# Antibody edits against a Chitinophagaceae DUF2188 domain-containing protein

The target is a DUF2188 domain-containing protein from Chitinophagaceae: MRSAGRPPVSPVQLKNGFYIEVCDKGTKKGMKIWNATEKAMQDAARLYEGYKTVLILGEYKEGSFAKETGSRR

Starting antibody Fv, numbered sequentially along each chain: VH: QVQLVQSGAEVRKPGASTKVSCKASGYTVTNYDDHWVRQAPGQGLEWMGIILSLSGKTTYAQKLQGRVTMTRDTSTSTVYMELSSLRSEDTAVYYCARLVFIHTDEPEIFEYWGQGTLVTVSS VL: QSVLTQPSSVSGTPGQRVTISCSGSSSKFGNYIVNWYQQLPGTAPKLLIYGNSYRASGVPDRFSGSKSGTSASLAISGLQSEDEADYYCAANYTSTNVWVFGGGTKLTVL

Structure prediction before any mutation:
């Protein structure tokens, strides 16, 4: 049952899986796209590449991402 | 299925403005970009600009900077293109096009076009 | 001032394979995403190819796109009379949201 004393909600309510984030070019705010496998994640990244800014977030597991994110590399 | 229905044909005098509407129907999607493209009689396609779905930011063709404005009304699912200081060379069919990004297990891109709106600029 | 150059016309006979080229400047074209469009007389354009080489839904597999170096290509195999149309490439500069169309190619069948 959800608490009645609602704080700011957690920043992310993501299911486990593999994510990319797609943003309008020149913006920071994006939409995360879930994928069941790393291969599907890479396929999705290729599809959006060039139309949007694509960030490979990697695997989300137990509340966090294990792989590199954002502009690194 | 998505349909884009544009406003009717217009006749304008040089120096006036025109505002073409493009109403989307069919289903709710949050990740799409809207383009405007025009085609003068007997000529090729000319890209005019884009409205980005997530931010609402606009980018216009350099040739049209200062004369074109594109807006979106999400409550009516309608996008608009306004072109001012019309000249005879602005006579064209004006198309809206929507590029839709699908977020399923097999990501896919679709593009839908309106039927076109003839804008004639004459004295 | 970016220009995408297409041949003004190409022709072929039914059953043949034809290609339509789309050329950009060498320094920028490698960073473009290319779409291809078909326009039948009196109708709105229709997306054939997106992302350089992905076929749009409902487009027969005899249509294919490729991109290499400073050029992109649309190939139509098994040419049919209904393929007679104008064809446009369009490119999106990957660092911006700017699109540009090629001048268009009239395909004549037979």
């Amino acid at each position: 049952m959800r608490s009645a004393g609602r704080p700011p909600v957690s920043p992310v309510q993501l299911k486990n899986g593999f994510y990319i984030e797609v943003c309008d070019k020149g913006t920071k705010k994006g939409m995360k796209i879930w994928n069941a496998t790393e291969k599907a994640m890479q396929d999705a990244a290729r599809l959006y590449e060039g139309y949007k800014t694509v960030l490979i977030l990697g695997e989300y597991k137990e509340g966090s991402f294990a792989k590199e994110t954002g502009s690194r590399r | 299925q998505v349909q884009l229905v544009q406003s009717g044909a217009e006749v304008r005098k040089p120096g006036a403005s025109t505002k073409v509407s493009c109403k989307a129907s069919g289903y709710t999607v949050t990740n799409y970009d809207d383009h405007w493209v025009r085609q003068a009689p007997g000529q090729g396609l000319e890209w005019m600009g884009i409205i980005l779905s997530l931010s609402g930011k606009t980018t216009y063709a350099q040739k049209l900077q200062g004369r074109v404005t594109m807006t979106r009304d999400t409550s009516t699912s309608t996008v608009y293109m306004e072109l001012s200081s019309l000249r005879s060379e602005d006579t064209a069919v004006y198309y809206c096009a929507r590029l839709v990004f699908i977020h399923t297990d097999e990501p896919e891109i679709f593009e839908y076009w309106g039927q076109g709106t003839l804008v004639t600029v004459s004295s | 001032q970016s220009v995408l150059t297409q041949p003004s016309s190409v022709s072929g006979t039914p059953g043949q394979r034809v290609t339509i080229s789309c050329s950009g400047s060498s320094s920028k074209f490698g960073n473009y995403i290319v779409n291809w469009y078909q326009q039948l007389p009196g109708t709105a354009p229709k997306l054939l190819i997106y992302g350089n080489s992905y076929r749009a839904s409902g487009v027969p597999d005899r249509f294919s796109g490729s991109k290499s170096g400073t050029s992109a290509s649309l190939a139509i195999s098994g040419l049919q009379s209904e393929d007679e149309a104008d064809y446009y490439c369009a490119a999106n500069y990957t660092s911006t949201n700017v699109w540009v169309f090629g001048g268009g190619t009239k395909l004549t069948v037979l």

All structures and binding outcomes described here are predicted by computation, and none is measured.

1. The first candidate combines heavy E106K and light N92Q. Heavy Glu106 has no stable target contact, while light Asn92 hydrogen-bonds to target Lys25. The calculation favors the pair, which becomes the current lead. Light Gln92 keeps the bond, and heavy Ser53 gains one to target Lys52, so the benefit may be indirect.

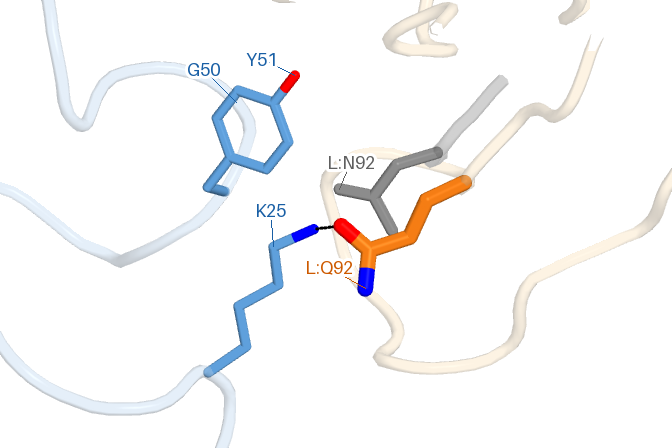
Light N92Q near target Lys25, Gly50 and Tyr51, with the old side chain gray, the new one orange and target residues blue. The close-ups each come from a single predicted structure, whose polar contacts are dashed; the text goes by what most predictions agree on, which may be fewer bonds.

2. Light G51F replaces a glycine whose backbone hydrogen-bonds to target Tyr51, and light S95K changes a noncontacting serine. This candidate is strongly disfavored. Light Phe51 keeps the bond and meets target Glu49 and Gly50, but light Tyr93 loses its backbone bond to target Lys25. The added bulk may shift the interface.

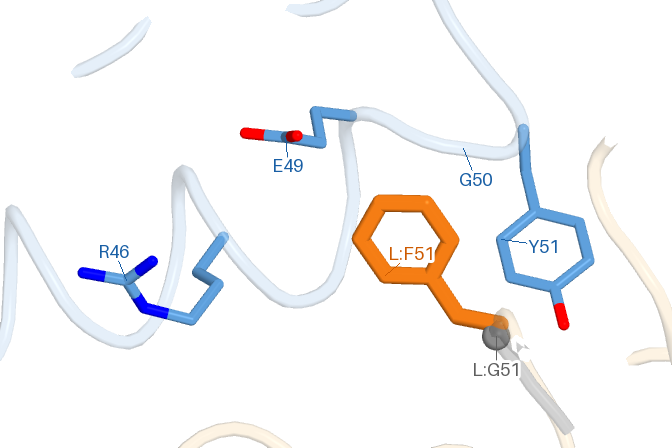
Light G51F with target Arg46, Glu49, Gly50 and Tyr51.

3. Light I33Q alters a residue lying against target Gly50 and Tyr51, alongside heavy T30N at a noncontacting site. The calculation disfavors them by a wide margin. Light Gln33 retains only the tyrosine contact, and light Gly51 loses its bond to that tyrosine. A long, flexible amide probably fits here less well than a branched side chain.

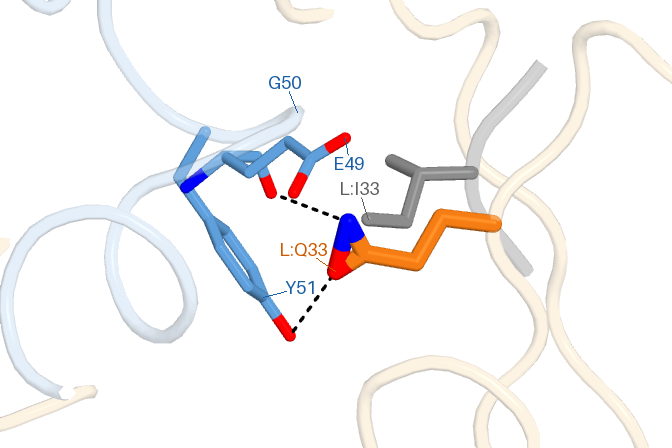
Light I33Q with target Glu49, Gly50 and Tyr51.

4. Light N31S and T94I change a noncontacting asparagine and a threonine with a backbone bond to target Lys25. The result is disfavored. Light Ile94 preserves the bond and reaches target Gly50, but heavy Asn31 and Ser53 lose hydrogen bonds to target Tyr48 and Lys52, respectively, which may outweigh the new packing.

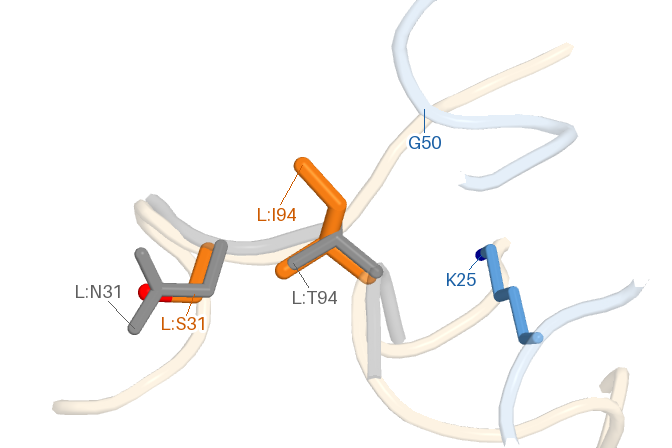
Light T94I and N31S with target Lys25 and Gly50.

5. Heavy G56P, heavy I102V and light Y50V change residues that graze the target at Asp24, at Leu47, and at Leu47 and Tyr51, respectively. The combination is strongly disfavored. Light Val50 rests against target Tyr51, but light Tyr93 and Thr96 lose backbone bonds to target Lys25. Proline might strain its loop, though no edit is isolated.

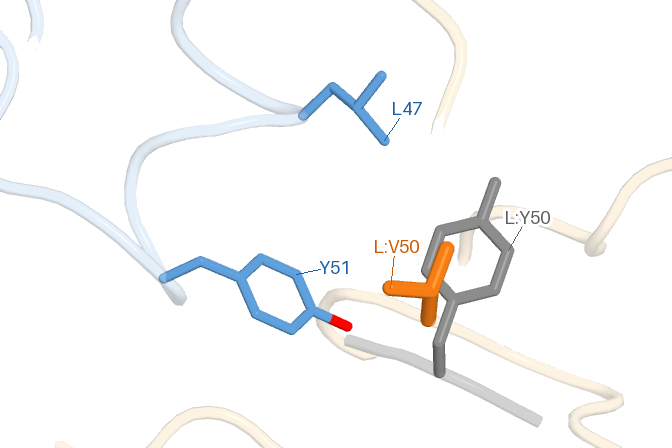
Light Y50V with target Leu47 and Tyr51.

6. Heavy L52G removes a side chain lying against target Asp24, and heavy E111M replaces a noncontacting glutamate. Favored by the calculation, both edits enter the current lead. Heavy Gly52 only grazes the aspartate. Among other shifts, heavy Asn31 switches its bond from target Tyr48 to Lys52, and heavy Pro107 gains target Ala44 and Tyr48. Removing a hydrophobic group beside a carboxylate may help.

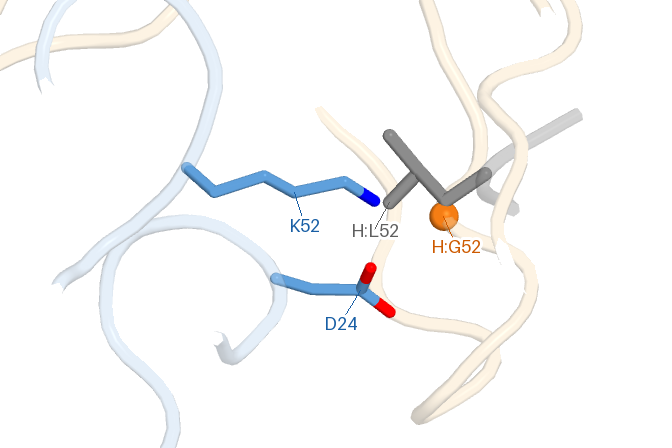
Heavy L52G with target Asp24 and Lys52.

7. Heavy S55A removes a hydroxyl bonded to target Asp24, while heavy L99F and light Y50H change residues touching target Tyr51 and Leu47, respectively. The calculation strongly disfavors the set. Heavy Phe99 keeps its contact, light His50 loosens, and heavy Ala55 holds the aspartate only through a backbone bond. Losing the hydroxyl, a good partner for a carboxylate, plausibly contributes.

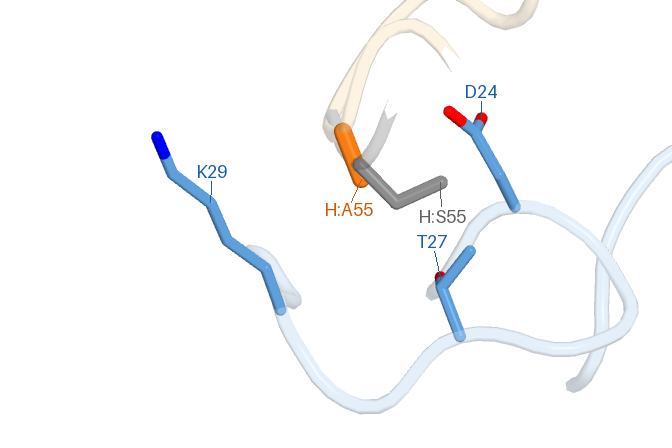
Heavy S55A with target Asp24, Thr27 and Lys29.

8. Heavy Y32D and L54I accompany light G51A. Heavy Tyr32 skims target Lys52, heavy Leu54 covers target Val22, Cys23, Asp24 and Met31, and light Gly51 bonds to target Tyr51. This candidate is disfavored. Light Ala51 keeps its bond, while heavy Ile54 trades packing against target Asp24 for Gly30. Heavy His103 loses a bond to target Asn35, but gains elsewhere leave the cause unclear.

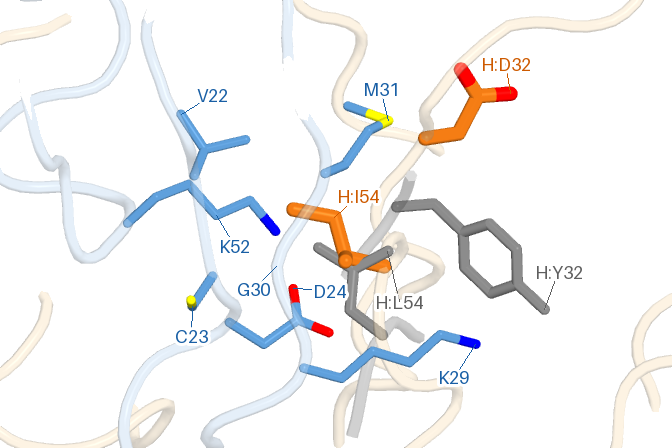
Heavy L54I and Y32D with target Val22, Cys23, Asp24, Gly30, Met31 and Lys52.

9. Heavy G52L restores leucine beside target Asp24, and heavy H103N replaces a ring that contacts target Ile33 and Tyr48 and hydrogen-bonds to Asn35 and Tyr48. The calculation disfavors the pair. Heavy Leu52 meets the aspartate again, and heavy Asn103 keeps target Ile33 and Asn35 but loses Tyr48. The smaller amide apparently cannot span this site, although the reversion may also cost.

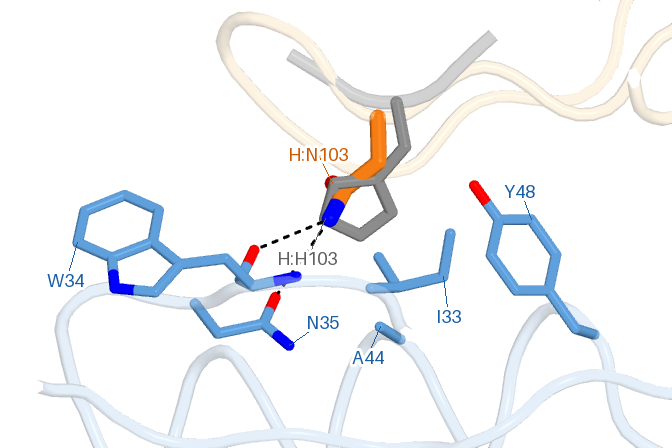
Heavy H103N with target Ile33, Asn35 and Tyr48.

10. Heavy F101W enlarges a ring set among target Tyr48, Tyr51 and Lys52, while light W99F shrinks one touching target Tyr51. The exchange is disfavored. Heavy Trp101 keeps the same partners, but light Phe99 and heavy Ile109 both lose target Tyr51, suggesting that this tyrosine is less well enclosed.

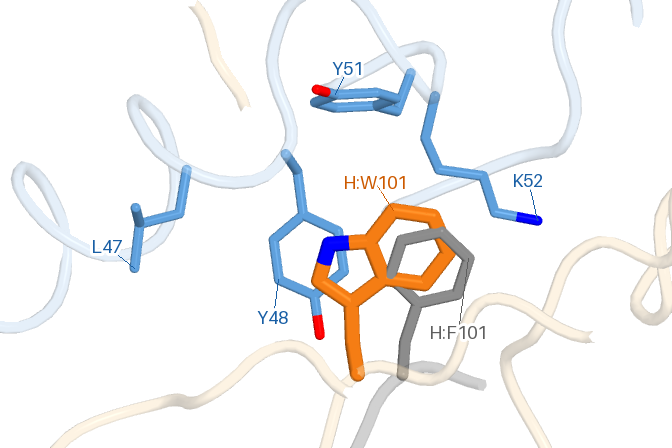
Heavy F101W with target Leu47, Tyr48, Tyr51 and Lys52.

11. Heavy G52L and H103N, at the positions facing target Asp24 and Tyr48, return with light T94P, where threonine makes a backbone bond to target Lys25. The calculation disfavors this version too. Light Pro94 preserves that bond. Heavy Asn103 adds one to the backbone of target Trp34, which seemingly does not make up for losing its own hold on target Tyr48.

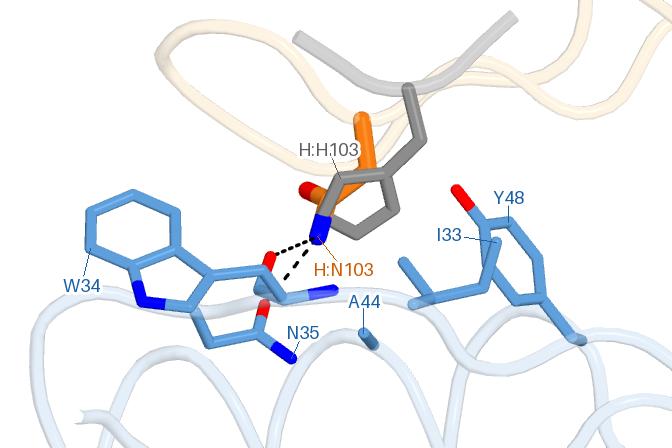
Heavy H103N with target Ile33, Trp34, Asn35 and Tyr48.

12. Light Y54K and N97D put charges in place of residues touching target Leu47 and Lys25, respectively. This candidate is disfavored. Light Lys54 loses the leucine, and light Asp97 stays against the lysine without forming a salt bridge. Nonpolar packing thus appears to be surrendered for little electrostatic return.

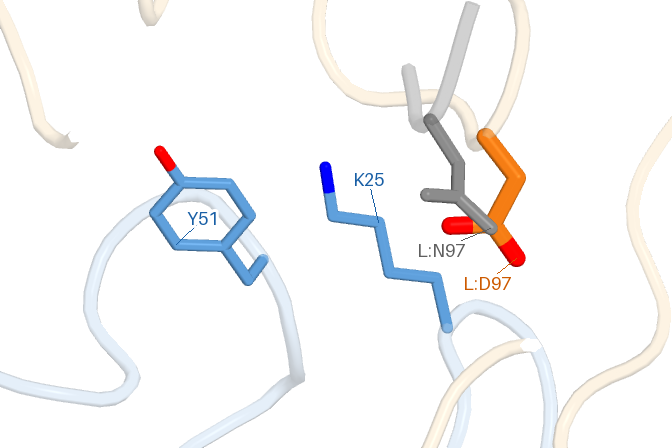
Light N97D with target Lys25 and Tyr51.

13. Heavy T30M and P107L join light I33T. Heavy Thr30 grazes target Met31, heavy Pro107 contacts target Ala44, Leu47 and Tyr48, and light Ile33 contacts target Gly50 and Tyr51. The calculation favors this candidate, making it the current lead. Heavy Leu107 lies against target Leu47 and Tyr48, light Thr33 keeps both partners, and heavy Met30 has no stable contact. Leucine and the compact, branched threonine may suit this helix, but no new contact explains the gain.

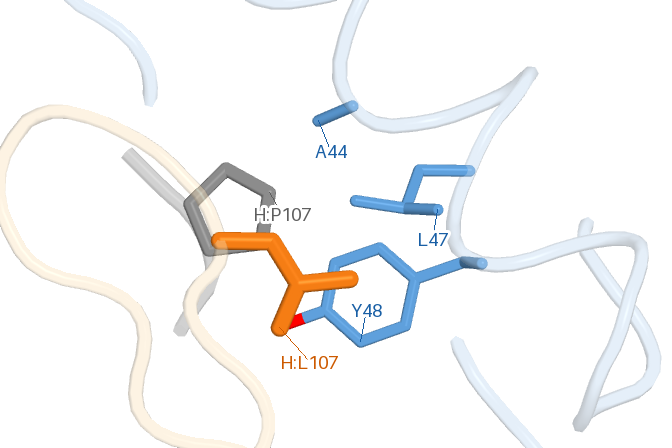
Heavy P107L with target Ala44, Leu47 and Tyr48.

14. The next edits are heavy L54Q, H103F and I109V. The leucine covers target Cys23, Asp24 and Met31, the histidine bonds to target Asn35 and Tyr48, and the isoleucine touches target Tyr51. Together the edits are strongly disfavored. Heavy Gln54 keeps its backbone bond but packs against target Met31 alone, heavy Phe103 retains only target Ile33, and heavy Val109 loses the tyrosine. Reduced packing and a ring lacking polar atoms probably both matter.

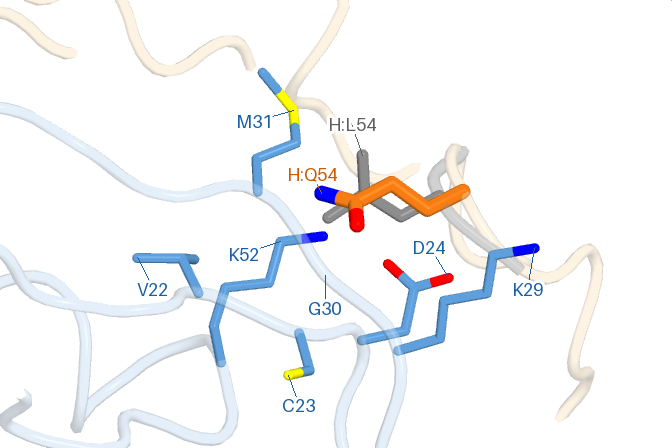
Heavy L54Q with target Cys23, Asp24 and Met31.

15. Light G51D and Y54D replace residues that bond to target Tyr51 and touch target Leu47, respectively. The calculation disfavors them heavily. Light Asp51 forms a salt bridge with target Arg46, but light Asp54 hardly reaches the leucine, and heavy His103 loses target Tyr48. The ion pair seems insufficient to offset placing charges against a largely nonpolar surface.

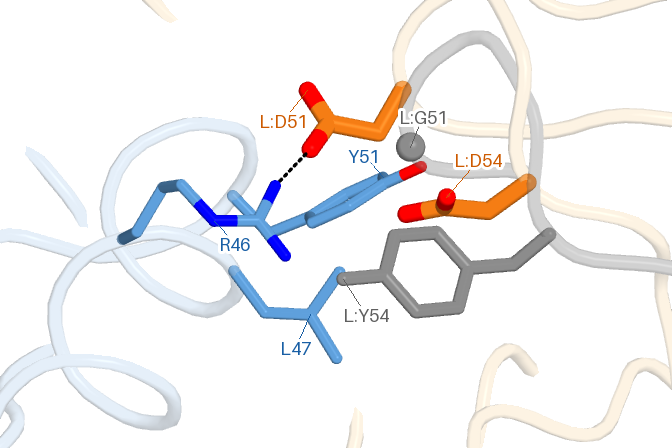
Light G51D and Y54D with target Arg46, Leu47 and Tyr51.

16. Heavy N31S shortens a residue that touches target Met31 and bonds to Lys52, and heavy L107A trims one lying against target Leu47 and Tyr48. The pair is disfavored. Heavy Ser31 trades both partners for target Tyr48, while heavy Ala107 meets target Asp43 and Leu47. Both may be too short to maintain the earlier contacts.

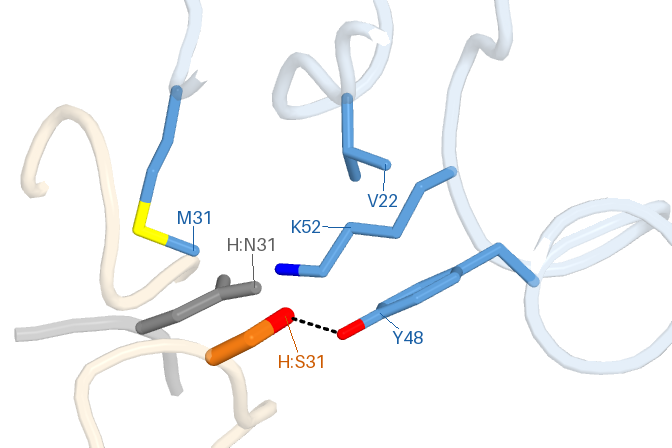
Heavy N31S with target Met31, Tyr48 and Lys52.

17. Heavy Y32G removes a ring skimming target Lys52, and heavy L54Y adds one over target Cys23, Asp24 and Met31. The calculation disfavors the result. Heavy Tyr54 extends to target Val22 and Lys52, but heavy Asn31 loses target Met31 and Lys52. The new ring may displace that asparagine, or the glycine may loosen its loop.

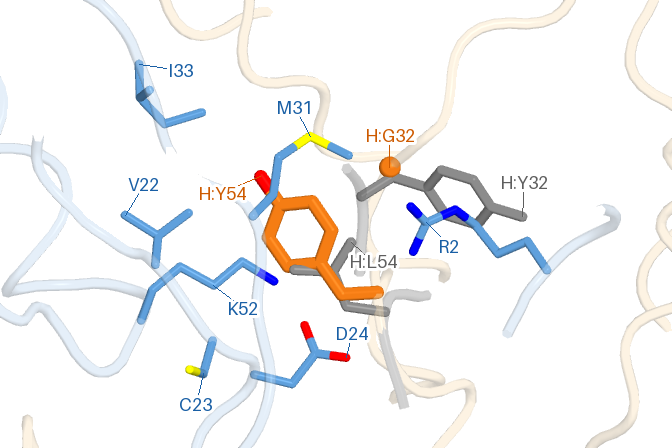
Heavy L54Y and Y32G with target Val22, Cys23, Asp24, Met31 and Lys52.

18. Heavy S53N alters a serine grazing target Asp24, and heavy F101L replaces the ring among target Tyr48, Tyr51 and Lys52. This candidate is strongly disfavored. Heavy Asn53 remains peripheral, while heavy Leu101 no longer reaches target Tyr51, making lost aromatic packing the likelier cause.

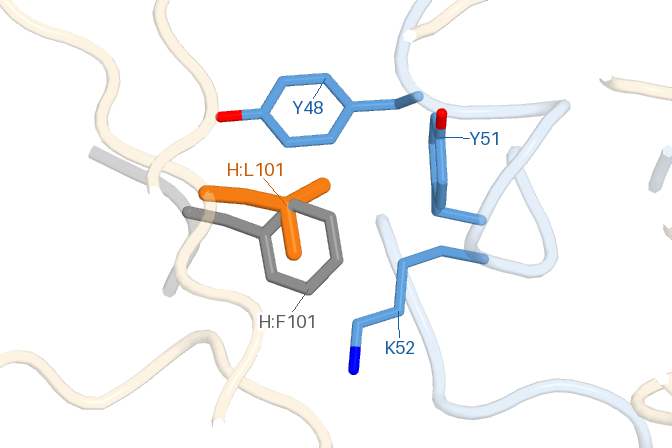
Heavy F101L with target Tyr48, Tyr51 and Lys52.

Candidate 13 is the best overall, strongly favored over the start and with a confidently predicted interface. It carries heavy T30M, L52G, E106K, P107L and E111M, with light I33T and N92Q.

Final sequence: VH: QVQLVQSGAEVRKPGASTKVSCKASGYTVMNYDDHWVRQAPGQGLEWMGIIGSLSGKTTYAQKLQGRVTMTRDTSTSTVYMELSSLRSEDTAVYYCARLVFIHTDKLEIFMYWGQGTLVTVSS VL: QSVLTQPSSVSGTPGQRVTISCSGSSSKFGNYTVNWYQQLPGTAPKLLIYGNSYRASGVPDRFSGSKSGTSASLAISGLQSEDEADYYCAAQYTSTNVWVFGGGTKLTVL

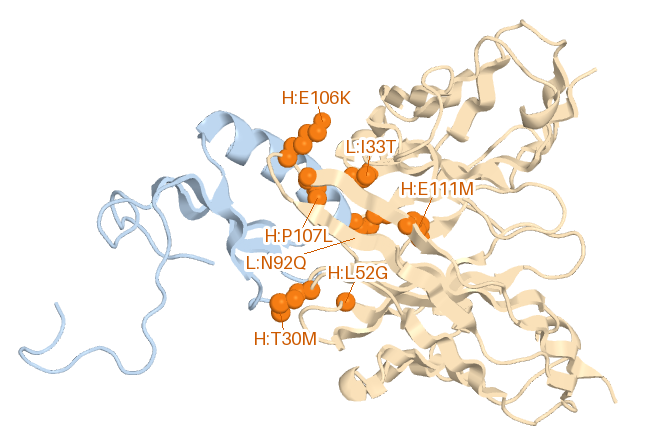
The final complex, with the target pale blue, the antibody pale orange and side chains that differ from the start as orange spheres.

Because every candidate combines edits, the preferences at single positions are inferences. Along the target helix bearing Leu47, Tyr48 and Tyr51, the predictions favor aromatic and aliphatic cover from heavy Leu99, Phe101, Leu107 and Ile109 and light Tyr50, Tyr54 and Trp99. They also favor a branched residue at light 33 and glycine at light 51, whose backbone joins light Asn35 in bonding to target Tyr51.

Elsewhere, the favored design uses polar groups of suitable reach: heavy His103 to target Asn35 and Tyr48, heavy Ser55 to target Asp24, and heavy Asn31 and Asp33 to target Lys52. Heavy Leu54 covers target Cys23 and Met31, with glycine nearby at heavy 52. The predictions argue against adding bulk at light 51, placing charges beside target Leu47, uncovering target Tyr51, or giving up these hydrogen bonds for new contacts elsewhere.